The target is a bacterial NIF system FeS cluster assembly NifU C-terminal domain-containing protein.

Target sequence: MSLLDQVEAALDTIRPYLLTDGGNVSVEEITPENVVKLKLLGACGSCPMSIMTLKAGIEEAIKKAVPEITGVEAVNLTDIDDPNAVLPENLR

Starting antibody Fv, numbered sequentially along each chain: VH: QVQLVQSGAELKKPGSSVKVSCKASGYSFTKYNMNWVKQAPGQGLEWIGRIVVFDGSTHYNQDFKDKATLTVDKSTNTAYMELSSLRSEDTAVYYCARQLFKHFPDWGQGTLVTVSS VL: DIQMTQSPSTLSASVGDRVTITCKASENIDVLLSWYQQKPGKAPKLLIYGAKNLETGVPSRFSGSGSGTDFTLTISSLQPDDFATYYCGQRLGFTATFGQGTKVEVK

Computed backbone of the complex, before any changes:
């Protein structure tokens, strides 16, 4: 099973939670340093603060299933350290 | 490794209040919601409410909205639940639980609160 | 609020038995159901999330299935460590609810 296949299998365990919130996720690449680059889709991609909590949860799910992964980055996110980021009501 | 360590057992009189603590370690405290669950003796699990650690906002089970108050102290990675106007039916073990998506992978060891006259 | 109803309330079984516990939600929760195990004096332990996904460190004799309103936890061959109370739980919206529990005890 490729590293990509393993990462996709990990994401599938949590995709039902994403779909309930009107979102999804695509893997854009896995870097030579084993960093997964994700694109958040649908409602997840349009709300910066839900993204911070969501990214943390996605990263935890991936790293638990695929210990070789060293990091997870979303390529379409506002920086999670951005002081202007706001957590949406439905993720609160 | 995630750990949630709760404060010790409490023996309280009716009408008083109690504040239970839950100290978190092994994860980024502000990135996950904290939930509280009641288990009365011999009974099942009853969800009390949750707090968004990042901004302190809360949502309560209607049965507990005038009973429980949830707060956090980000500087000490500690969540708190205060129970007011204690009555004998508040006697229970109280758990804190870390939320991941919509499930609870990590739980504190529980805090027994006993209310007796 | 979404009510969760488990059956049976109590189940007597022997080591080696196949054990099946059911959980019914009062409305459609898709696959957003979790199973927890609790032993006397201990905190609940997550076994399964998303109806069928085994939590890390949980033995493979545990499995979950179902979607919508009807869900099942199965223990393929009961071990001594599996005598416990089992709870299903859900949090589709902002409110979490649990089933009333199923006690699995030695026959």
């Amino acid at each position: 099973m490729s590293l990509l296949d393993q990462v996709e299998a990990a994401l599938d365990t949590i995709r039902p939670y994403l779909l309930t919130d009107g979102g999804n996720v695509s893997v854009e690449e896995i870097t030579p340093e084993n960093v997964v680059k994700l694109k958040l889709l649908g409602a997840c991609g349009s709300c910066p603060m839900s993204i911070m909590t969501l990214k943390a949860g996605i990263e935890e799910a991936i790293k638990k299933a695929v210990p070789e992964i060293t990091g997870v980055e979303a390529v379409n996110l506002t920086d999670i350290d951005d002081p202007n980021a706001v957590l949406p009501e439905n993720l609160r | 490794q995630v750990q949630l360590v709760q404060s010790g057992a409490e023996l309280k009189k009716p009408g008083s209040s109690v504040k239970v603590s839950c100290k978190a370690s092994g994860y980024s405290f502000t990135k996950y919601n904290m939930n509280w669950v009641k288990q009365a003796p011999g009974q099942g699990l009853e969800w009390i409410g949750r707090i968004v650690v990042f901004d302190g906002s809360t949502h309560y089970n209607q049965d507990f909205k005038d009973k429980a108050t949830l707060t956090v102290d980000k500087s000490t990675n500690t969540a708190y639940m205060e129970l007011s106007s204690l009555r004998s039916e508040d006697t229970a073990v109280y758990y804190c639980a870390r939320q991941l998506f919509k499930h609870f992978p990590d739980w504190g060891q529980g805090t027994l609160v006993t209310v007796s006259s | 609020d979404i009510q969760m109803t488990q059956s049976p309330s109590t189940l007597s079984a022997s080591v080696g038995d196949r054990v099946t516990i059911t959980c019914k939600a009062s409305e459609n929760i898709d696959v957003l159901l979790s199973w927890y195990q609790q032993k006397p004096g201990k905190a609940p332990k997550l076994l399964i999330y998303g109806a069928k996904n085994l939590e890390t460190g949980v033995p493979s004799r545990f499995s979950g299935s179902g979607s919508g309103t009807d869900f099942t936890l199965t223990i393929s061959s009961l071990q001594p460590d599996d005598f416990a109370t089992y709870y299903c739980g859900q949090r589709l919206g902002f409110t979490a609810t649990f089933g009333q529990g199923t006690k699995v005890e030695v026959k």

All structures and binding effects here are computed, not measured, and may be mistaken.

Round 1 makes VH K31D/L100I in the starting design, the first template, and predicted binding is reduced. In the template, VH K31 rests against target A56, and VH L100 against target G57 and E60. The variant has no reliable pose, so neither the charge reversal nor the altered branching can be singled out.

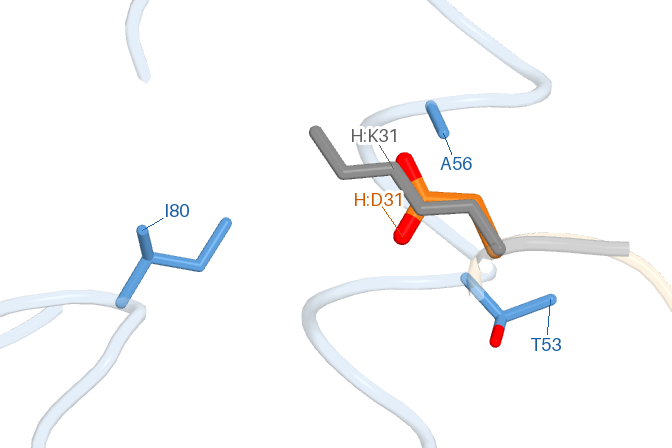
VH K31D near target T53, A56 and I80, with the old side chain gray, the new one orange and target residues blue. The close-ups each come from a single predicted structure, whose polar contacts are dashed; the description keeps to bonds found in a majority of the models.

Round 2 tries VH Y32H/F101Y, with a strongly negative predicted effect. VH Y32 hydrogen-bonds to target E60 and the A56 backbone, while VH F101 sits among target I14, Y17, G57 and I58. The smaller ring at VH 32 or the added hydroxyl at VH 101 could be responsible, but the variant cannot be placed with confidence.

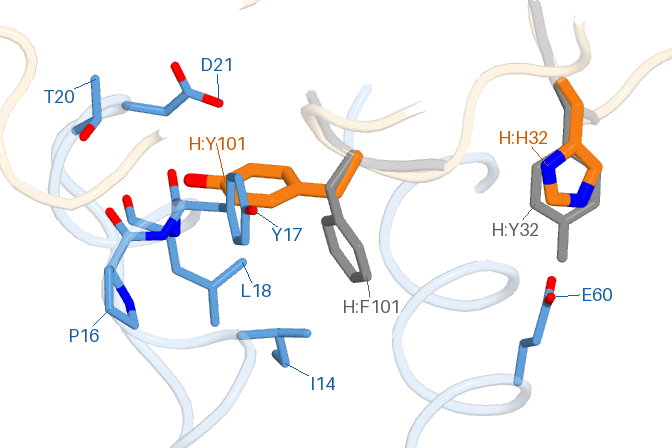
VH Y32H/F101Y laid onto the template's pose, with target I14, Y17, L18 and E60.

In round 3, VH Y32I/R98P greatly reduces predicted binding. The pair removes both the tyrosine's hydrogen bond and the arginine's salt bridge to target E60, and proline may also distort the base of CDR-H3. No dependable pose emerges to separate these possibilities.

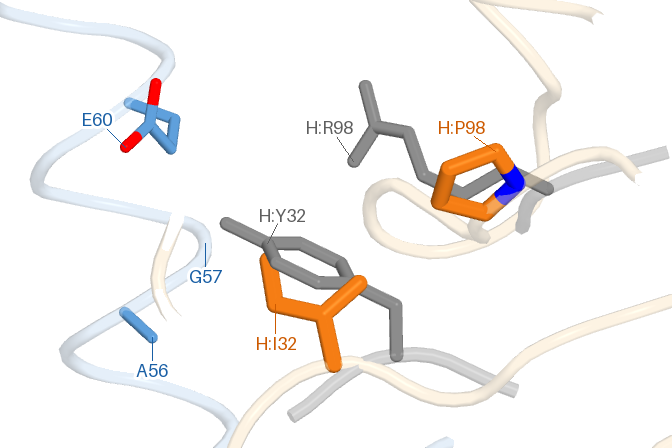
VH Y32I/R98P beside target A56, G57 and E60.

Round 4 introduces VL E55P, and the predicted effect is strongly negative. VL E55 forms a salt bridge with target K64. Proline cannot supply that charge and restricts the backbone, either of which might matter, although its placement is uncertain.

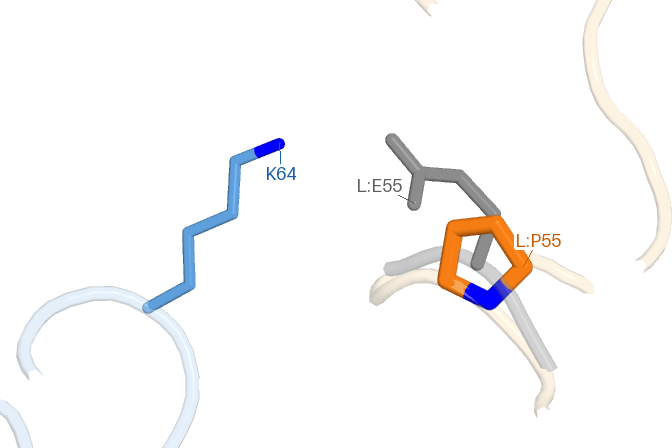
VL E55P laid onto the template's pose, near target K64.

With VH V52Y in round 5, predicted binding is reduced. The valine, in CDR-H2, lies against target R92. A large, rigid ring may be hard to accommodate here, but the modelled complex is too uncertain to show this.

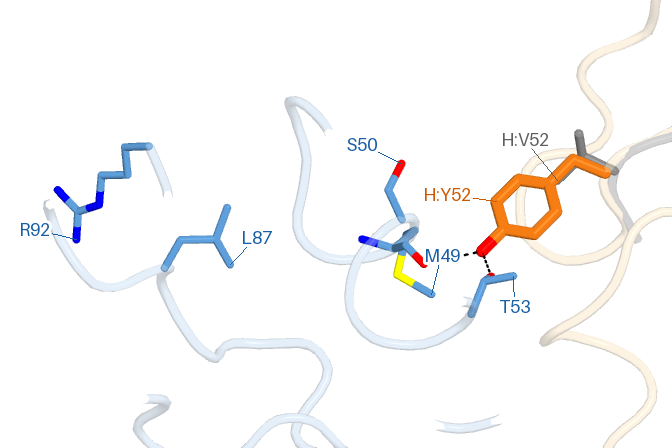
VH V52Y with target M49, S50, T53, L87 and R92.

Round 6 tests VH V52Q, which leaves predicted binding about unchanged. Glutamine gives up target R92 and only grazes target P48 and M49, while VH F54 loses its contact with M49. In possible compensation, the VH K31 backbone hydrogen-bonds to target T53 and VL F94 meets target P48. The valine's contact thus seems dispensable, suggesting that tyrosine suffers from its bulk. The template keeps valine.

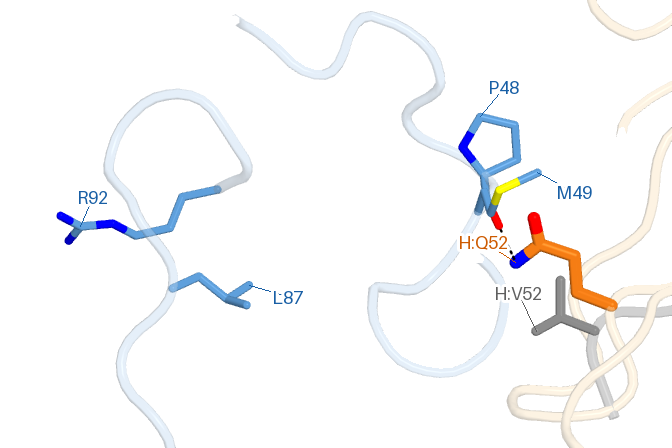
VH V52Q with target P48, M49, L87 and R92.

Round 7 makes VL G50L, and predicted binding is sharply reduced. The backbone of this CDR-L2 glycine hydrogen-bonds to target Y17. So close an approach probably leaves little room for leucine, though there is no trustworthy pose to confirm a clash.

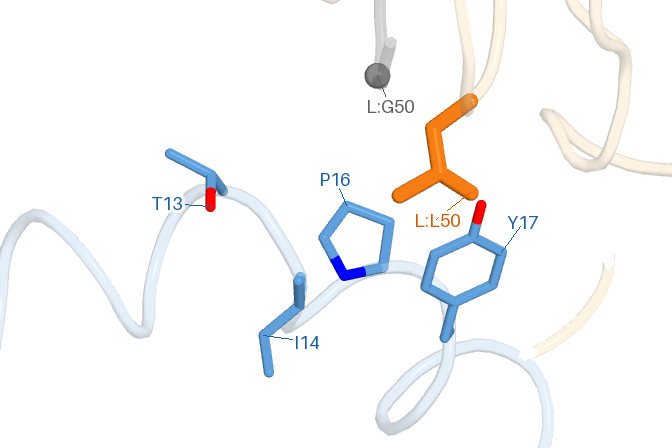
VL G50L near target T13, I14, P16 and Y17.

For VH F101M in round 8, the predicted effect is strongly negative. The phenylalanine, in CDR-H3, fits against the largely nonpolar helical surface formed by target I14, Y17, G57 and I58. Methionine is also hydrophobic, yet gives no settled pose, which suggests that the ring's size and flat shape matter too.

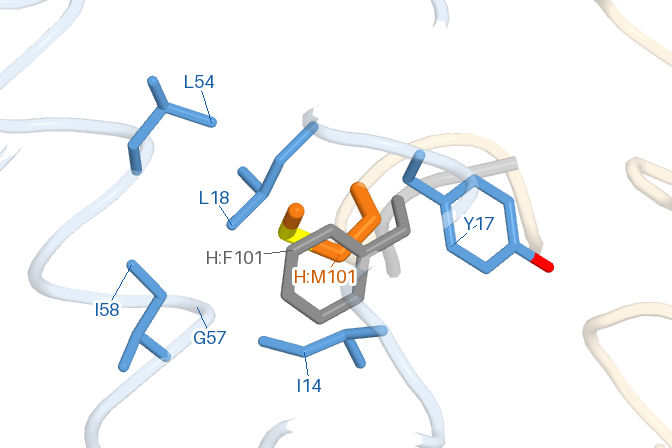
VH F101M among target I14, Y17, L18, L54, G57 and I58.

Round 9 takes VH F101Y alone, and predicted binding is greatly reduced. The new contacts cannot be established, but a hydroxyl could crowd the same patch or be buried without a partner. Together with the methionine result, this points to a preference for a nonpolar ring. This substitution could also suffice to explain round 2.

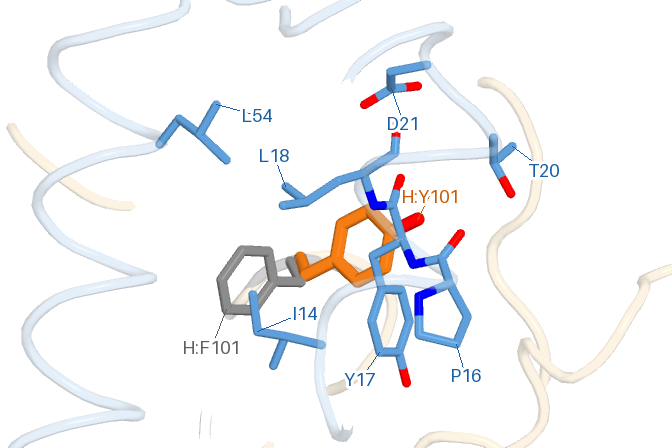
VH F101Y laid onto the template's pose, with target I14, Y17, L18, D21 and L54.

Round 10 combines VH F54L/D55G, and predicted binding is essentially unchanged. The phenylalanine's packing against target M49 and M52 disappears, as does the aspartate's salt bridge to target R92, and neither replacement keeps a lasting contact. The VH K31 backbone gains a hydrogen bond to target T53. These CDR-H2 contacts appear minor or easily offset, and the pair is not adopted.

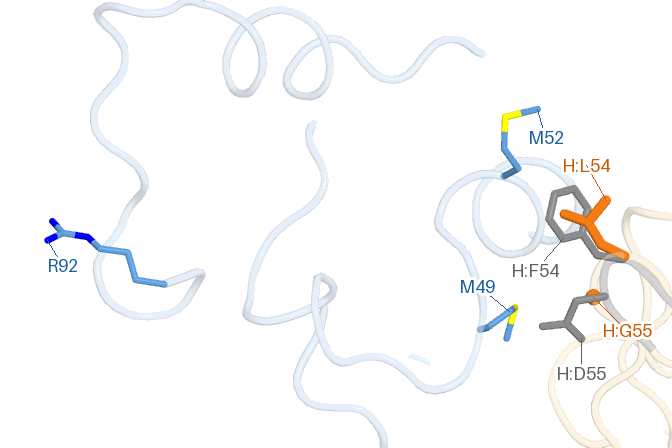
VH F54L/D55G beside target M49, M52 and R92.

In round 11, VH R98F has a strongly negative predicted effect. Phenylalanine cannot reproduce the salt bridge to target E60, and removing the positive charge near target K64 does not appear to compensate. The pose is unresolved, but this result and round 3 both fit a need for the arginine's charge or its support of the loop.

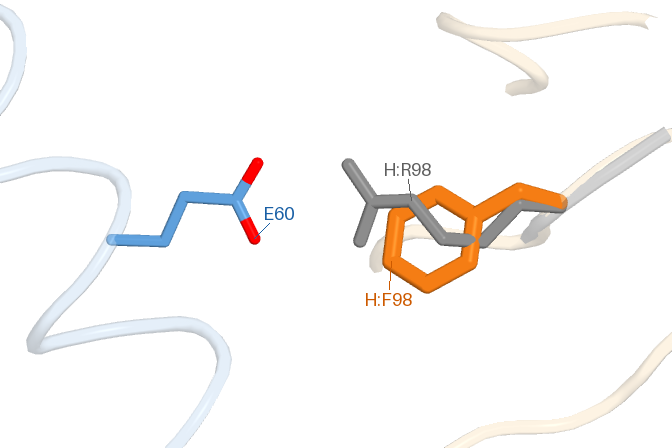
VH R98F laid onto the template's pose, near target E60.

Round 12 tries VH N33Y, and predicted binding is improved. The asparagine, in CDR-H1, only brushes target L91 and R92, whereas tyrosine lies against target T53 and hydrogen-bonds to the target P48 backbone. Its longer reach seems to put an underused position to work.

Other contacts shift too. VH K31 gains a backbone hydrogen bond to target T53 and a salt bridge to target D81, VH F54 trades target M49 for P83, and VH R98 is no longer close to the like charge of target K64. This variant becomes the template.

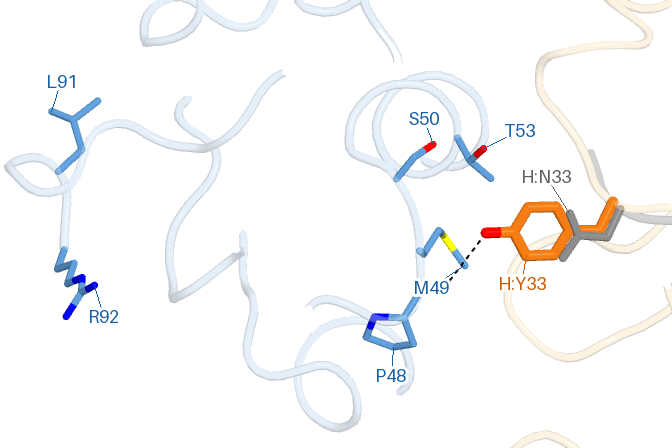
VH N33Y with target P48, M49, S50, T53, L91 and R92.

Round 13 introduces VH Y32F, for a positive predicted effect. Removing the hydroxyl ends the hydrogen bonds to target E60 and the A56 backbone, but the ring stays against A56 and now also meets target G57. Those bonds may not have repaid the cost of stripping water from the hydroxyl. The earlier histidine and isoleucine came with other substitutions, so they say little about this position. VH F32 joins the template.

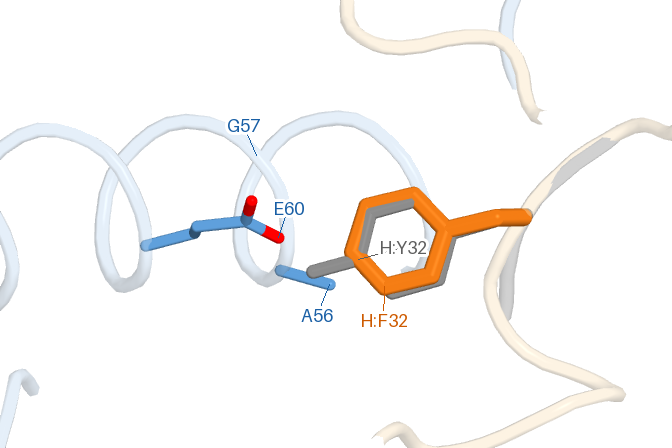
VH Y32F beside target A56, G57 and E60.

Round 14 tests VH L100F/VL S34Q, and predicted binding is reduced. VH F100 retains the contacts with target G57 and E60 and adds A61, while VL 34 hardly reaches target Y17 in either form. However, VL Y49 and N53 lose their hydrogen bonds to target T13, and VL T56 loses contact with target K64. Extra bulk from either substitution may be shifting VL out of place.

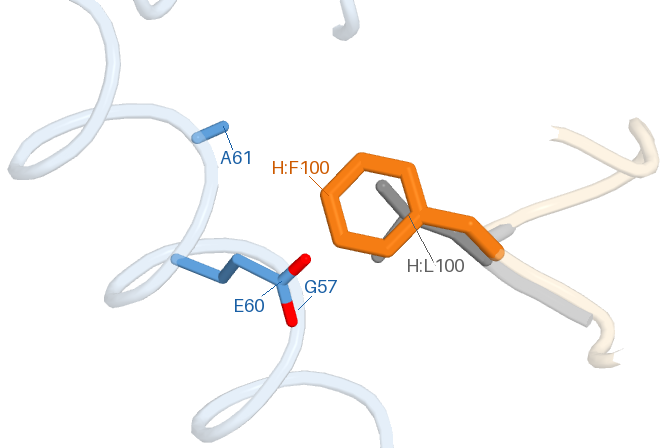
VH L100F beside target G57, E60 and A61.

With VL Y49D/E55F in round 15, the predicted effect is negative. The framework residue VL Y49 both lies against target T13 and hydrogen-bonds to it, whereas aspartate bonds to target Y17 instead. VL F55 only skims target K64, so that salt bridge is gone. VL T56 also parts from K64, and VH R98 again sits near its like charge. The new hydrogen bond apparently cannot cover these combined losses.

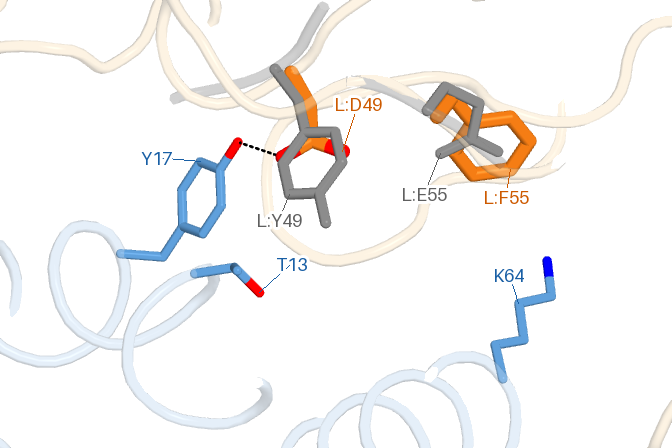
VL Y49D/E55F near target T13, Y17 and K64.

Round 16 makes VL L32Y, which greatly reduces predicted binding. The leucine, in CDR-L1, nestles against target P16, Y17 and T20. Tyrosine still lies against P16 and Y17 and forms hydrogen bonds to T20 and the P16 backbone. These contacts do not explain the loss, and they show that added hydrogen bonds need not improve a prediction.

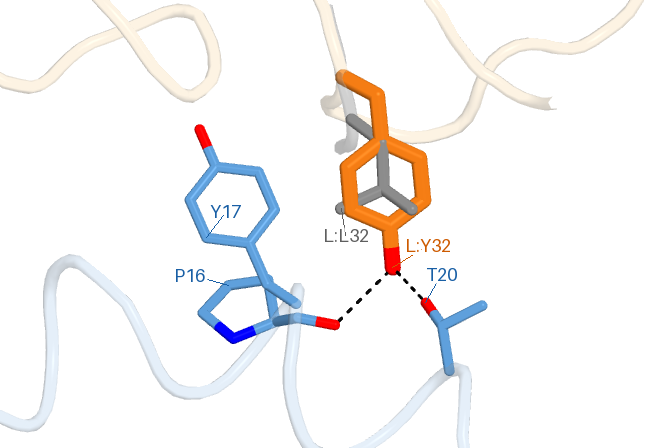
VL L32Y beside target P16, Y17 and T20.

In round 17, VH H103F/VL T95P improves predicted binding. The histidine both touches and hydrogen-bonds to target Y17, and phenylalanine keeps only the packing. VL 95 has no stable target contact before or after. A less polar ring may suit target Y17, or proline may stiffen CDR-L3, but neither substitution is tested alone. Both are carried forward.

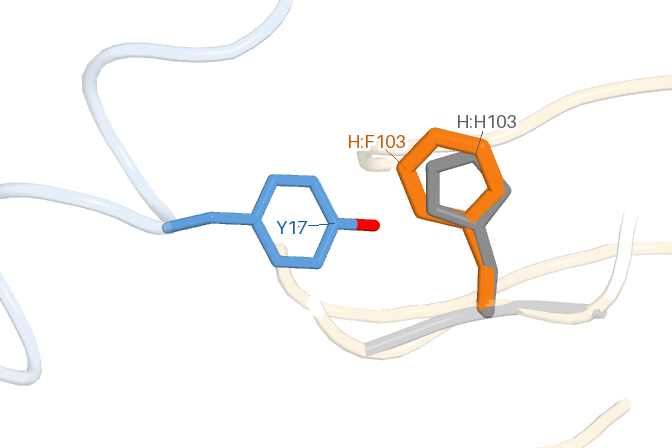
VH H103F beside target Y17.

The best design overall is that of round 17, carrying VH Y32F/N33Y/H103F and VL T95P. Its predicted binding is greatly improved over the start, and its interface is modelled with confidence.

Final design: VH: QVQLVQSGAELKKPGSSVKVSCKASGYSFTKFYMNWVKQAPGQGLEWIGRIVVFDGSTHYNQDFKDKATLTVDKSTNTAYMELSSLRSEDTAVYYCARQLFKFFPDWGQGTLVTVSS VL: DIQMTQSPSTLSASVGDRVTITCKASENIDVLLSWYQQKPGKAPKLLIYGAKNLETGVPSRFSGSGSGTDFTLTISSLQPDDFATYYCGQRLGFPATFGQGTKVEVK

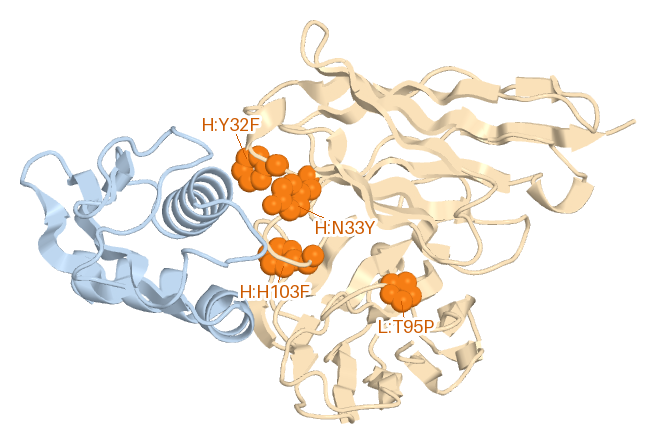
The whole final complex, with the target pale blue, the binder pale orange and side chains that differ from the start as orange spheres.

Against this target, the predictions favor close, mostly nonpolar packing on the helices bearing Y17 and G57. VH F101 spans that surface, with phenylalanine strongly preferred to methionine or tyrosine. Around it they favor phenylalanine at VH 32 against target A56, tyrosine at VH 33 against target T53, and leucine at VL 32 and glycine at VL 50 beside target Y17. VH L100, VH F103 and VL P95 belong to the preferred design, though their evidence comes only from paired substitutions.

The predictions also favor keeping complementary charges, with VH R98 facing target E60 and VL E55 facing target K64. The final model pairs VH K31 with target D81 and VH K102 with target D21, and hydrogen-bonds VL Y49 and N53 to target T13, but none of these is tested individually. CDR-H2 looks more forgiving, apart from tyrosine at VH 52. The changes to avoid, on these predictions, are added bulk at VL 32 or VL 50, replacement of VH F101, and loss of the salt bridges to target E60 and K64.